Engineer: The target is a thiol-disulfide isomerase/thioredoxin from Flavobacteriaceae.

Target sequence: MMRYSFLIGIVFLMISCKKRVETQFSELALKETLVSIKGDTLQFNQVLKKYQGKKTLIDVWATWCGDCIKGMPKIVDLQKKYPNVNYLFISIDESLEDLQKGVKKYEVKGEHYLLPSKWEGDFSKFLDLSWIPRYLAIDEQGKILVFNEVDANAKEIQNALK

Starting nanobody, numbered sequentially along the chain: QVKLQESGGGLVQPGGSLRLSCASSVPLSDFYKMGWYRQAPGKQRELVAGISPMGSTTYADSVKGRFTISRDDAKNTVFLQMNSLTTEDTAVYYCNAKSQDKYGRYDYWGQGTQVTVSS

Folding the sequences together gives this model.
Amino acid sequence: MMRYSFLIGIVFLMISCKKRVETQFSELALKETLVSIKGDTLQFNQVLKKYQGKKTLIDVWATWCGDCIKGMPKIVDLQKKYPNVNYLFISIDESLEDLQKGVKKYEVKGEHYLLPSKWEGDFSKFLDLSWIPRYLAIDEQGKILVFNEVDANAKEIQNALK
Amino acid sequence: QVKLQESGGGLVQPGGSLRLSCASSVPLSDFYKMGWYRQAPGKQRELVAGISPMGSTTYADSVKGRFTISRDDAKNTVFLQMNSLTTEDTAVYYCNAKSQDKYGRYDYWGQGTQVTVSS
């Protein structure tokens, strides 16, 4: 009786743990500061506005992140399959110089921005960011279709980018 | 277990030089940032210099042009070359390394090495 009650309690807690899902960026996340690869400072909402009219895959990464680099071939495959999708890379690197060096070294094609607040800003708090790579997919109007994914080959990513 | 071991501290006259070393028990590529901090008596610990895996460096204003941080990944070692030392550089110098995995972000600290600049 008590051993089964303990196991039932554990299973109940695990069933209660569901991933948070969001369909719209918060106002605070939209006001997050980004720095373009050329050094221009702008807000995340301004970046999204530049790419309105197409679906966007967001890849939150860093040049020092081995799992991010291992995932890049999957991103290249998506770029071949869905060339009309915007590929937006948001880096939590220490500096713009590191991002620039890494983009060149790894030949990462797409739109590149630095997130100076890294793990601790309003964008990362909105994402509940605890791991990179982190993928999001958004539609042509900025609605979030995929909020939290760590594998670029996930079916949800593929379906969102069709 | 990550271990950082500083060496190279000591007593030096003003205008002199020292080279600090920080040996890591694991590859430096396990860290997304490494650096040197220092703490003088009665003061808060402060960043002196930092270095990234891509080789980008940062320096405190008080040490720019006098100190150089570098790394040797083959030896798992980070160095701090300290030139033109003044009495204001007297402190315990600590090696720091920062890592992360899917469970969190981690800071590692060495035990520190004393640098004393006295006339």

Analyst: All structures and effects here are computed predictions for the binding interface, not measurements.

Engineer: The first candidate is Ser56Arg, in the nanobody's CDR2, where serine hydrogen-bonds to target Asp98. What happens?

Analyst: It ranks worse, and its position on the target becomes uncertain. Arginine could in principle pair with aspartate, but it may be too long to replace this short hydrogen bond.

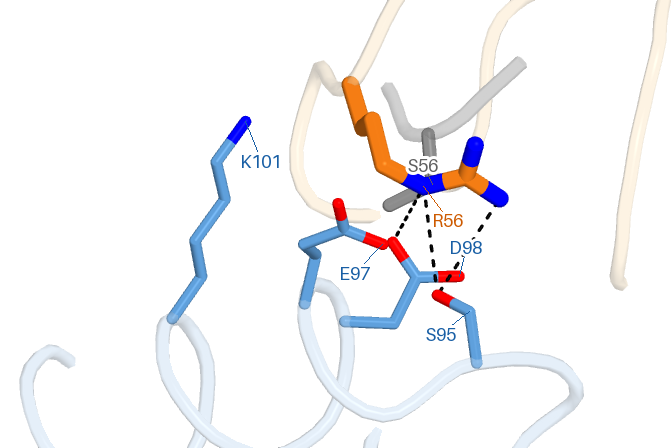
Ser56Arg near target Ser95, Glu97, Asp98 and Lys101, with the old side chain gray, the new one orange and target residues blue. Throughout, dashed lines are the polar contacts of just the one model drawn; only those that persist from model to model count as bonds in the text.

Engineer: What about Lys33His in CDR1? The lysine forms a salt bridge with target Glu94.

Analyst: Predicted binding is about unchanged. Histidine only grazes Glu94, and the binder's Ser56 and Gln100 lose contacts with target Asp98 and Trp64, respectively. Binder Thr58 now meets Glu94, perhaps compensating.

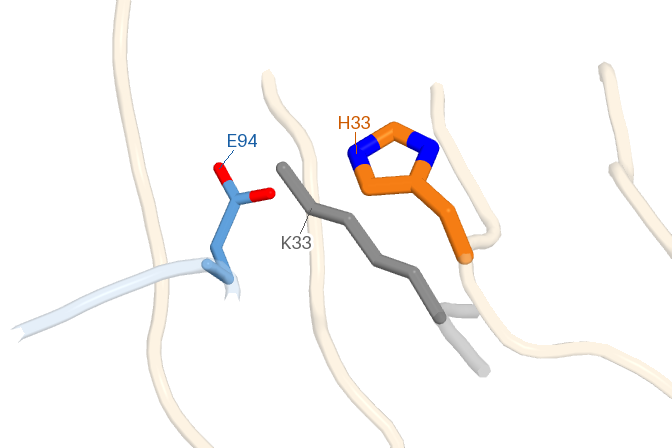
Lys33His beside target Glu94.

Engineer: And Arg105Lys in CDR3, where arginine lies against target Trp119?

Analyst: It ranks about the same. Lysine keeps that contact and adds a salt bridge to target Glu120, without evident benefit. Either long, positive side chain seems to suit the tryptophan.

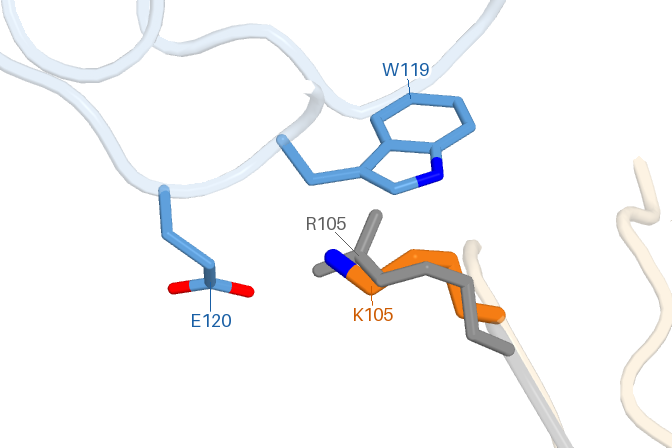
Arg105Lys with target Trp119 and Glu120.

Engineer: How does Ser56Tyr fare, replacing the serine bonded to target Asp98?

Analyst: It is predicted to impair binding severely, and no reliable binding geometry emerges. Tyrosine retains a hydroxyl, but its ring probably carries that group too far out.

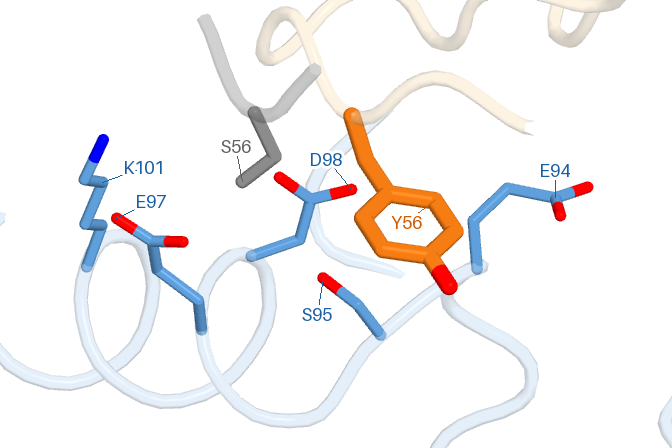
Ser56Tyr near target Glu94, Ser95, Glu97, Asp98 and Lys101.

Engineer: Next is Gln100His in CDR3. The glutamine touches target Trp64 and Trp119.

Analyst: The ranking hardly moves. Histidine keeps both contacts and reaches target Trp131, while binder Arg105 gains a salt bridge to target Glu120. Extra contacts alone don't ensure a gain.

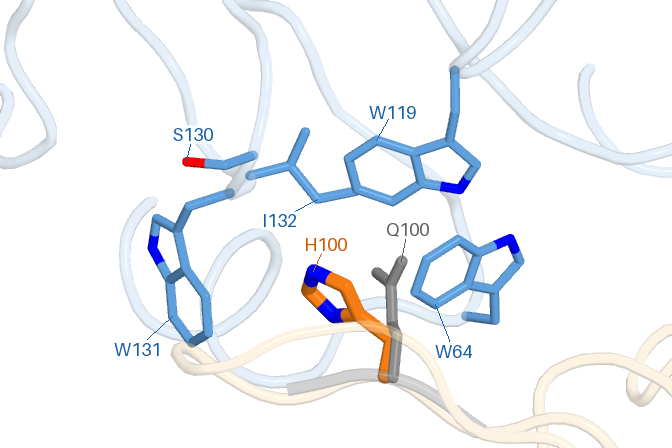
Gln100His among target Trp64, Trp119, Ser130, Trp131 and Ile132.

Engineer: And Asp101Leu, also in CDR3? The aspartate just brushes target Ser130 and Trp131.

Analyst: This is predicted to improve binding and becomes the template. Leucine only skims Trp131, and binder Gln100 loses target Trp119, so the contacts explain little. Removing a charge beside a hydrophobic patch may be what helps.

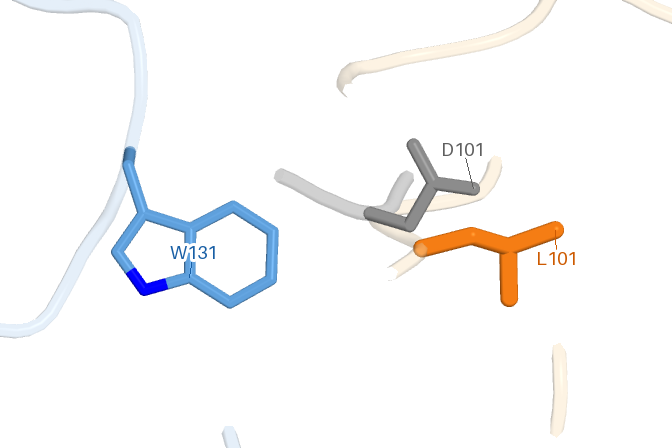
Asp101Leu beside target Trp131.

Engineer: Now Met54Phe with Gln100Tyr. In this template, CDR2's Met54 touches target Thr63 and Asp98, while Gln100 meets target Trp131 and hydrogen-bonds to the Ile132 backbone.

Analyst: The pair is expected to be a much weaker binder, with no dependable placement. Rigid rings may fit poorly where flexible chains sat, but this candidate cannot separate the two mutations.

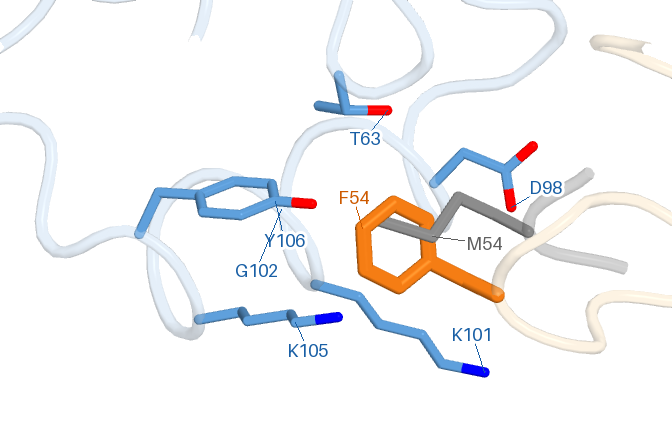
Met54Phe near target Thr63, Asp98, Lys101, Gly102, Lys105 and Tyr106.

Engineer: What does Ser52Gln do? This CDR2 serine contacts target Glu94 and hydrogen-bonds to Asp98.

Analyst: It ranks far worse, leaving the binding mode unresolved. Glutamine can also donate hydrogen bonds, so its extra length is the likelier problem.

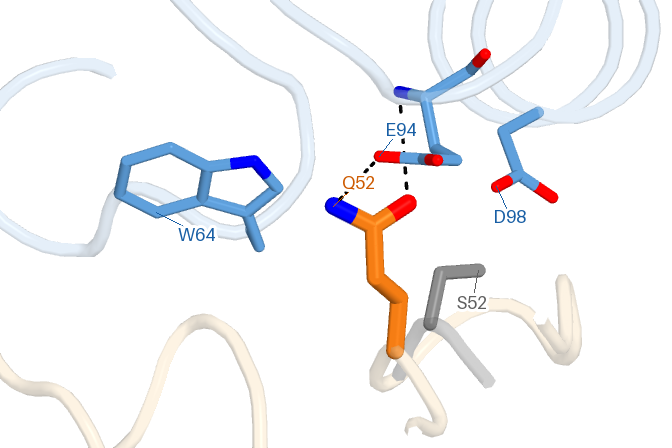
Ser52Gln with target Trp64, Glu94 and Asp98.

Engineer: And Tyr32Ile in CDR1, where tyrosine rests against target Trp64?

Analyst: It is predicted to destabilize the complex greatly, and the nanobody has no clear placement. In this template, branched isoleucine may be a poor substitute for the ring's contact.

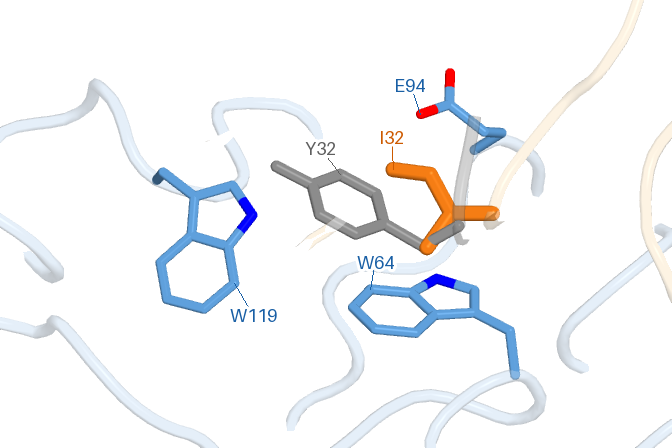
Tyr32Ile near target Trp64, Glu94 and Trp119.

Engineer: How about Ser56His? Here the serine hydrogen-bonds to both Ser95 and Asp98 of the target.

Analyst: It is predicted to bind more weakly. Histidine touches Ser95 but makes neither bond. Like the arginine and tyrosine results, this suggests the position needs a small hydrogen-bonding group.

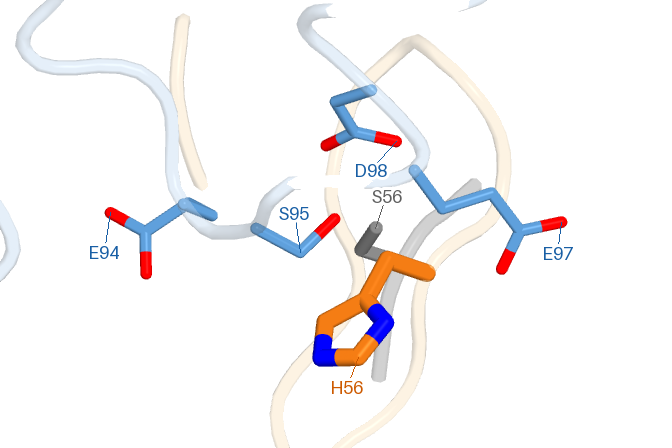
Ser56His near target Glu94, Ser95, Glu97 and Asp98.

Engineer: What about Gln100Tyr alone, replacing the glutamine that meets target Trp131 and the Ile132 backbone?

Analyst: It ranks worse. Tyrosine keeps the backbone bond and touches target Trp64, Trp131 and Ile132, so the contacts don't explain the decline. The earlier pair fell further, suggesting that Met54Phe did harm of its own there.

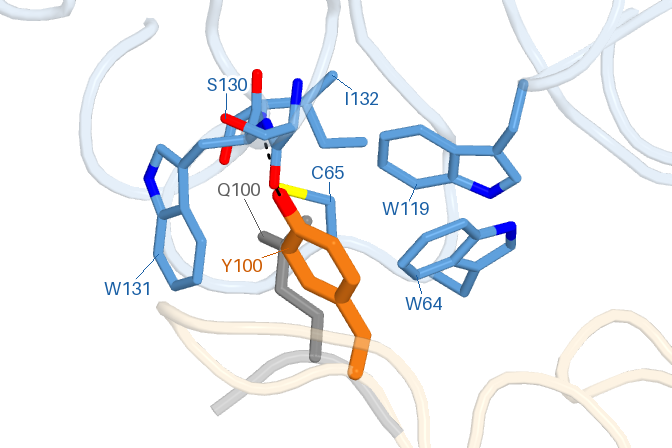
Gln100Tyr among target Trp64, Cys65, Trp119, Ser130, Trp131 and Ile132.

Engineer: Next come Pro53Tyr and Ser56Thr together in CDR2. Proline contacts target Trp64, and serine bonds to target Ser95 and Asp98.

Analyst: They are predicted to stabilize the complex and join Leu101 in the template. Tyr53 keeps the Trp64 contact, while Thr56 touches target Glu97 and hydrogen-bonds to Asp98 and Lys101.

The nanobody also shifts. Its Leu101 settles against target Trp119 and Trp131, its Gln100 trades Trp131 and Ile132 for a bond to the Trp64 backbone, and its Ser52 leaves target Glu94. Threonine's compact hydroxyl and tyrosine's broad face both plausibly suit the site, but neither can be credited alone.

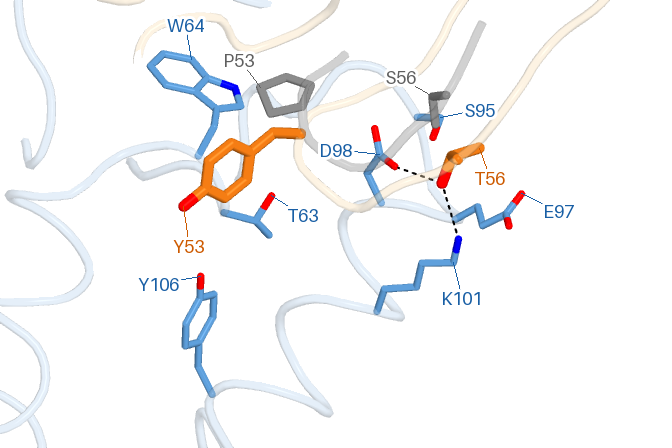
Ser56Thr and Pro53Tyr with target Thr63, Trp64, Ser95, Glu97, Asp98, Lys101 and Tyr106.

Engineer: And Tyr32Trp? The tyrosine now touches target Trp64 and Glu94.

Analyst: Predicted binding stays about level. Tryptophan meets the same two residues, so the larger ring apparently offers nothing extra.

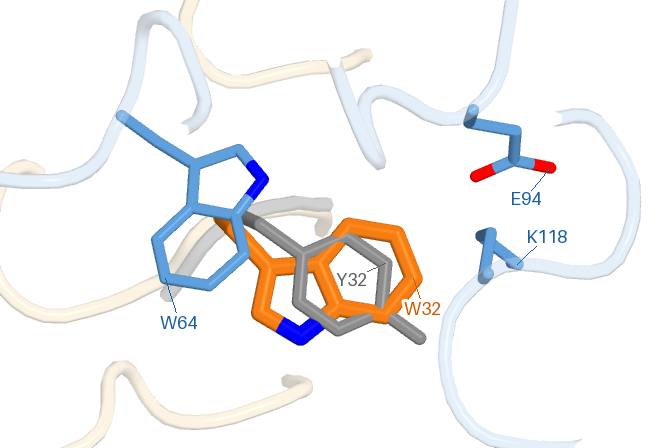
Tyr32Trp with target Trp64, Glu94 and Lys118.

Engineer: What about Tyr32Ile with Gln100Met? Tyr32 contacts target Trp64 and Glu94, and Gln100 lies against Trp64 and bonds to its backbone.

Analyst: This candidate ranks about even with the template. Isoleucine keeps both contacts, and methionine touches Trp64 without the bond. Binder Leu101 loses target Trp119, Trp131 and Ile132, while binder Lys102 picks up Trp131. Tyr32Ile was very costly before, so its effect seems to depend on the shifted pose or the accompanying mutation.

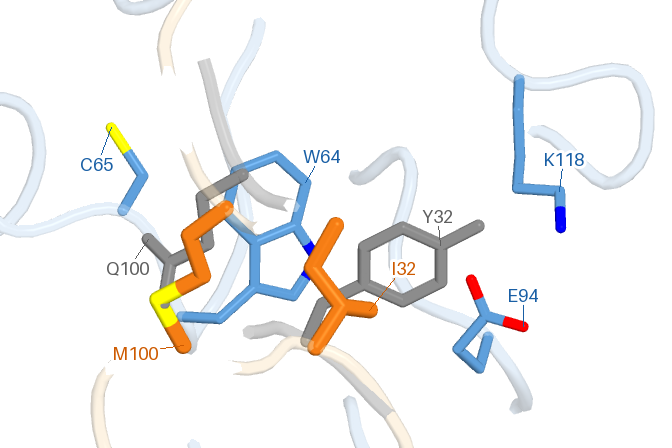
Tyr32Ile and Gln100Met near target Trp64, Cys65, Glu94 and Lys118.

Engineer: And Tyr32Pro, again replacing the ring that touches target Trp64 and Glu94?

Analyst: It is expected to be a stronger binder and becomes the template. Proline retains only Trp64, while binder Gln100 exchanges its Trp64 backbone bond for contact and a hydrogen bond with target Trp119. Proline may stiffen CDR1 or leave room for CDR3 to settle.

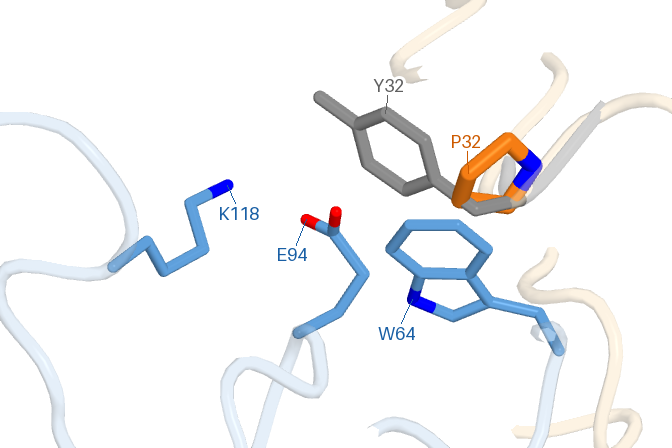
Tyr32Pro with target Trp64, Glu94 and Lys118.

Engineer: What happens with Arg105Ser, where arginine still lies against target Trp119?

Analyst: It is predicted to bind far more weakly. Serine makes no lasting target contact. The binder's Gln100 loses target Trp119 and its Leu101 loses Trp64, although its Lys102 reaches Trp119. Since lysine was tolerated earlier, a long, positive side chain probably supports CDR3 here.

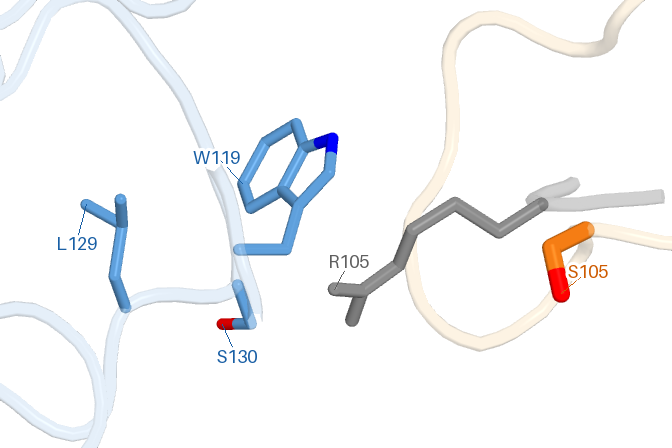
Arg105Ser near target Trp119, Leu129 and Ser130.

Engineer: And Leu101Asp? The leucine now nestles among target Trp64, Trp119, Trp131 and Ile132.

Analyst: This reversal is predicted to impair binding sharply. Aspartate makes only glancing contact with target Ser130 and Trp131, though binder Lys102 gains Trp131. A short, charged side chain is probably ill suited to this hydrophobic cluster, consistent with leucine's earlier benefit.

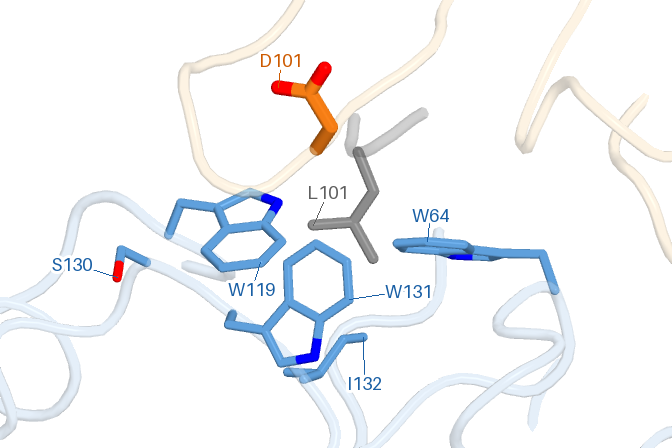
Leu101Asp among target Trp64, Trp119, Ser130, Trp131 and Ile132.

Engineer: Which design is best overall?

Analyst: The one carrying Tyr32Pro, Pro53Tyr, Ser56Thr and Asp101Leu. It ranks far better than the start, and its interface is predicted with confidence.

Final sequence: QVKLQESGGGLVQPGGSLRLSCASSVPLSDFPKMGWYRQAPGKQRELVAGISYMGTTTYADSVKGRFTISRDDAKNTVFLQMNSLTTEDTAVYYCNAKSQLKYGRYDYWGQGTQVTVSS

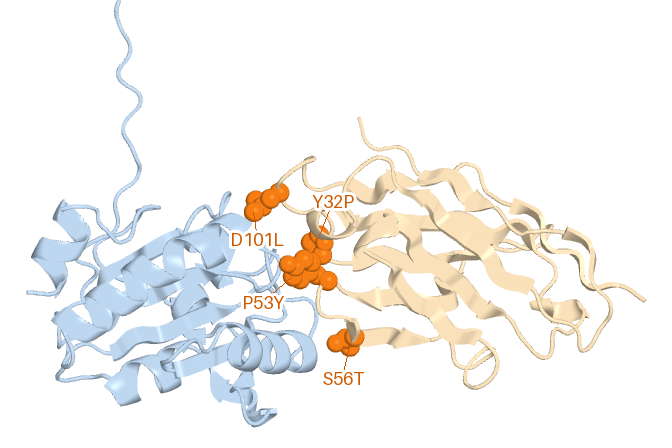
The whole final complex, with the target pale blue, the binder pale orange and side chains that differ from the start as orange spheres.

Engineer: So what does this target want from a binder?

Analyst: The predictions favor hydrophobic cover for its tryptophan-rich loops. Binder Leu101 lies among target Trp64, Trp119, Trp131 and Ile132, and a long, positive residue at binder position 105 flanks Trp119. The binder's Pro32 and Tyr53 meet Trp64, while its Gln100 hydrogen-bonds to target Glu94 and Trp119.

At the target helix bearing Asp98, they favor small hydroxyl side chains at binder positions 52 and 56, both bonding to that aspartate. Alongside them, flexible Met54 lies against target Thr63, Asp98, Lys101, Gly102 and Lys105.

On the binder, they disfavor bulky residues at 52 or 56, aspartate at 101, serine at 105, tyrosine at 100 and probably phenylalanine at 54. Position 32 depends on its surroundings, so a mutation there needs judging in each new template.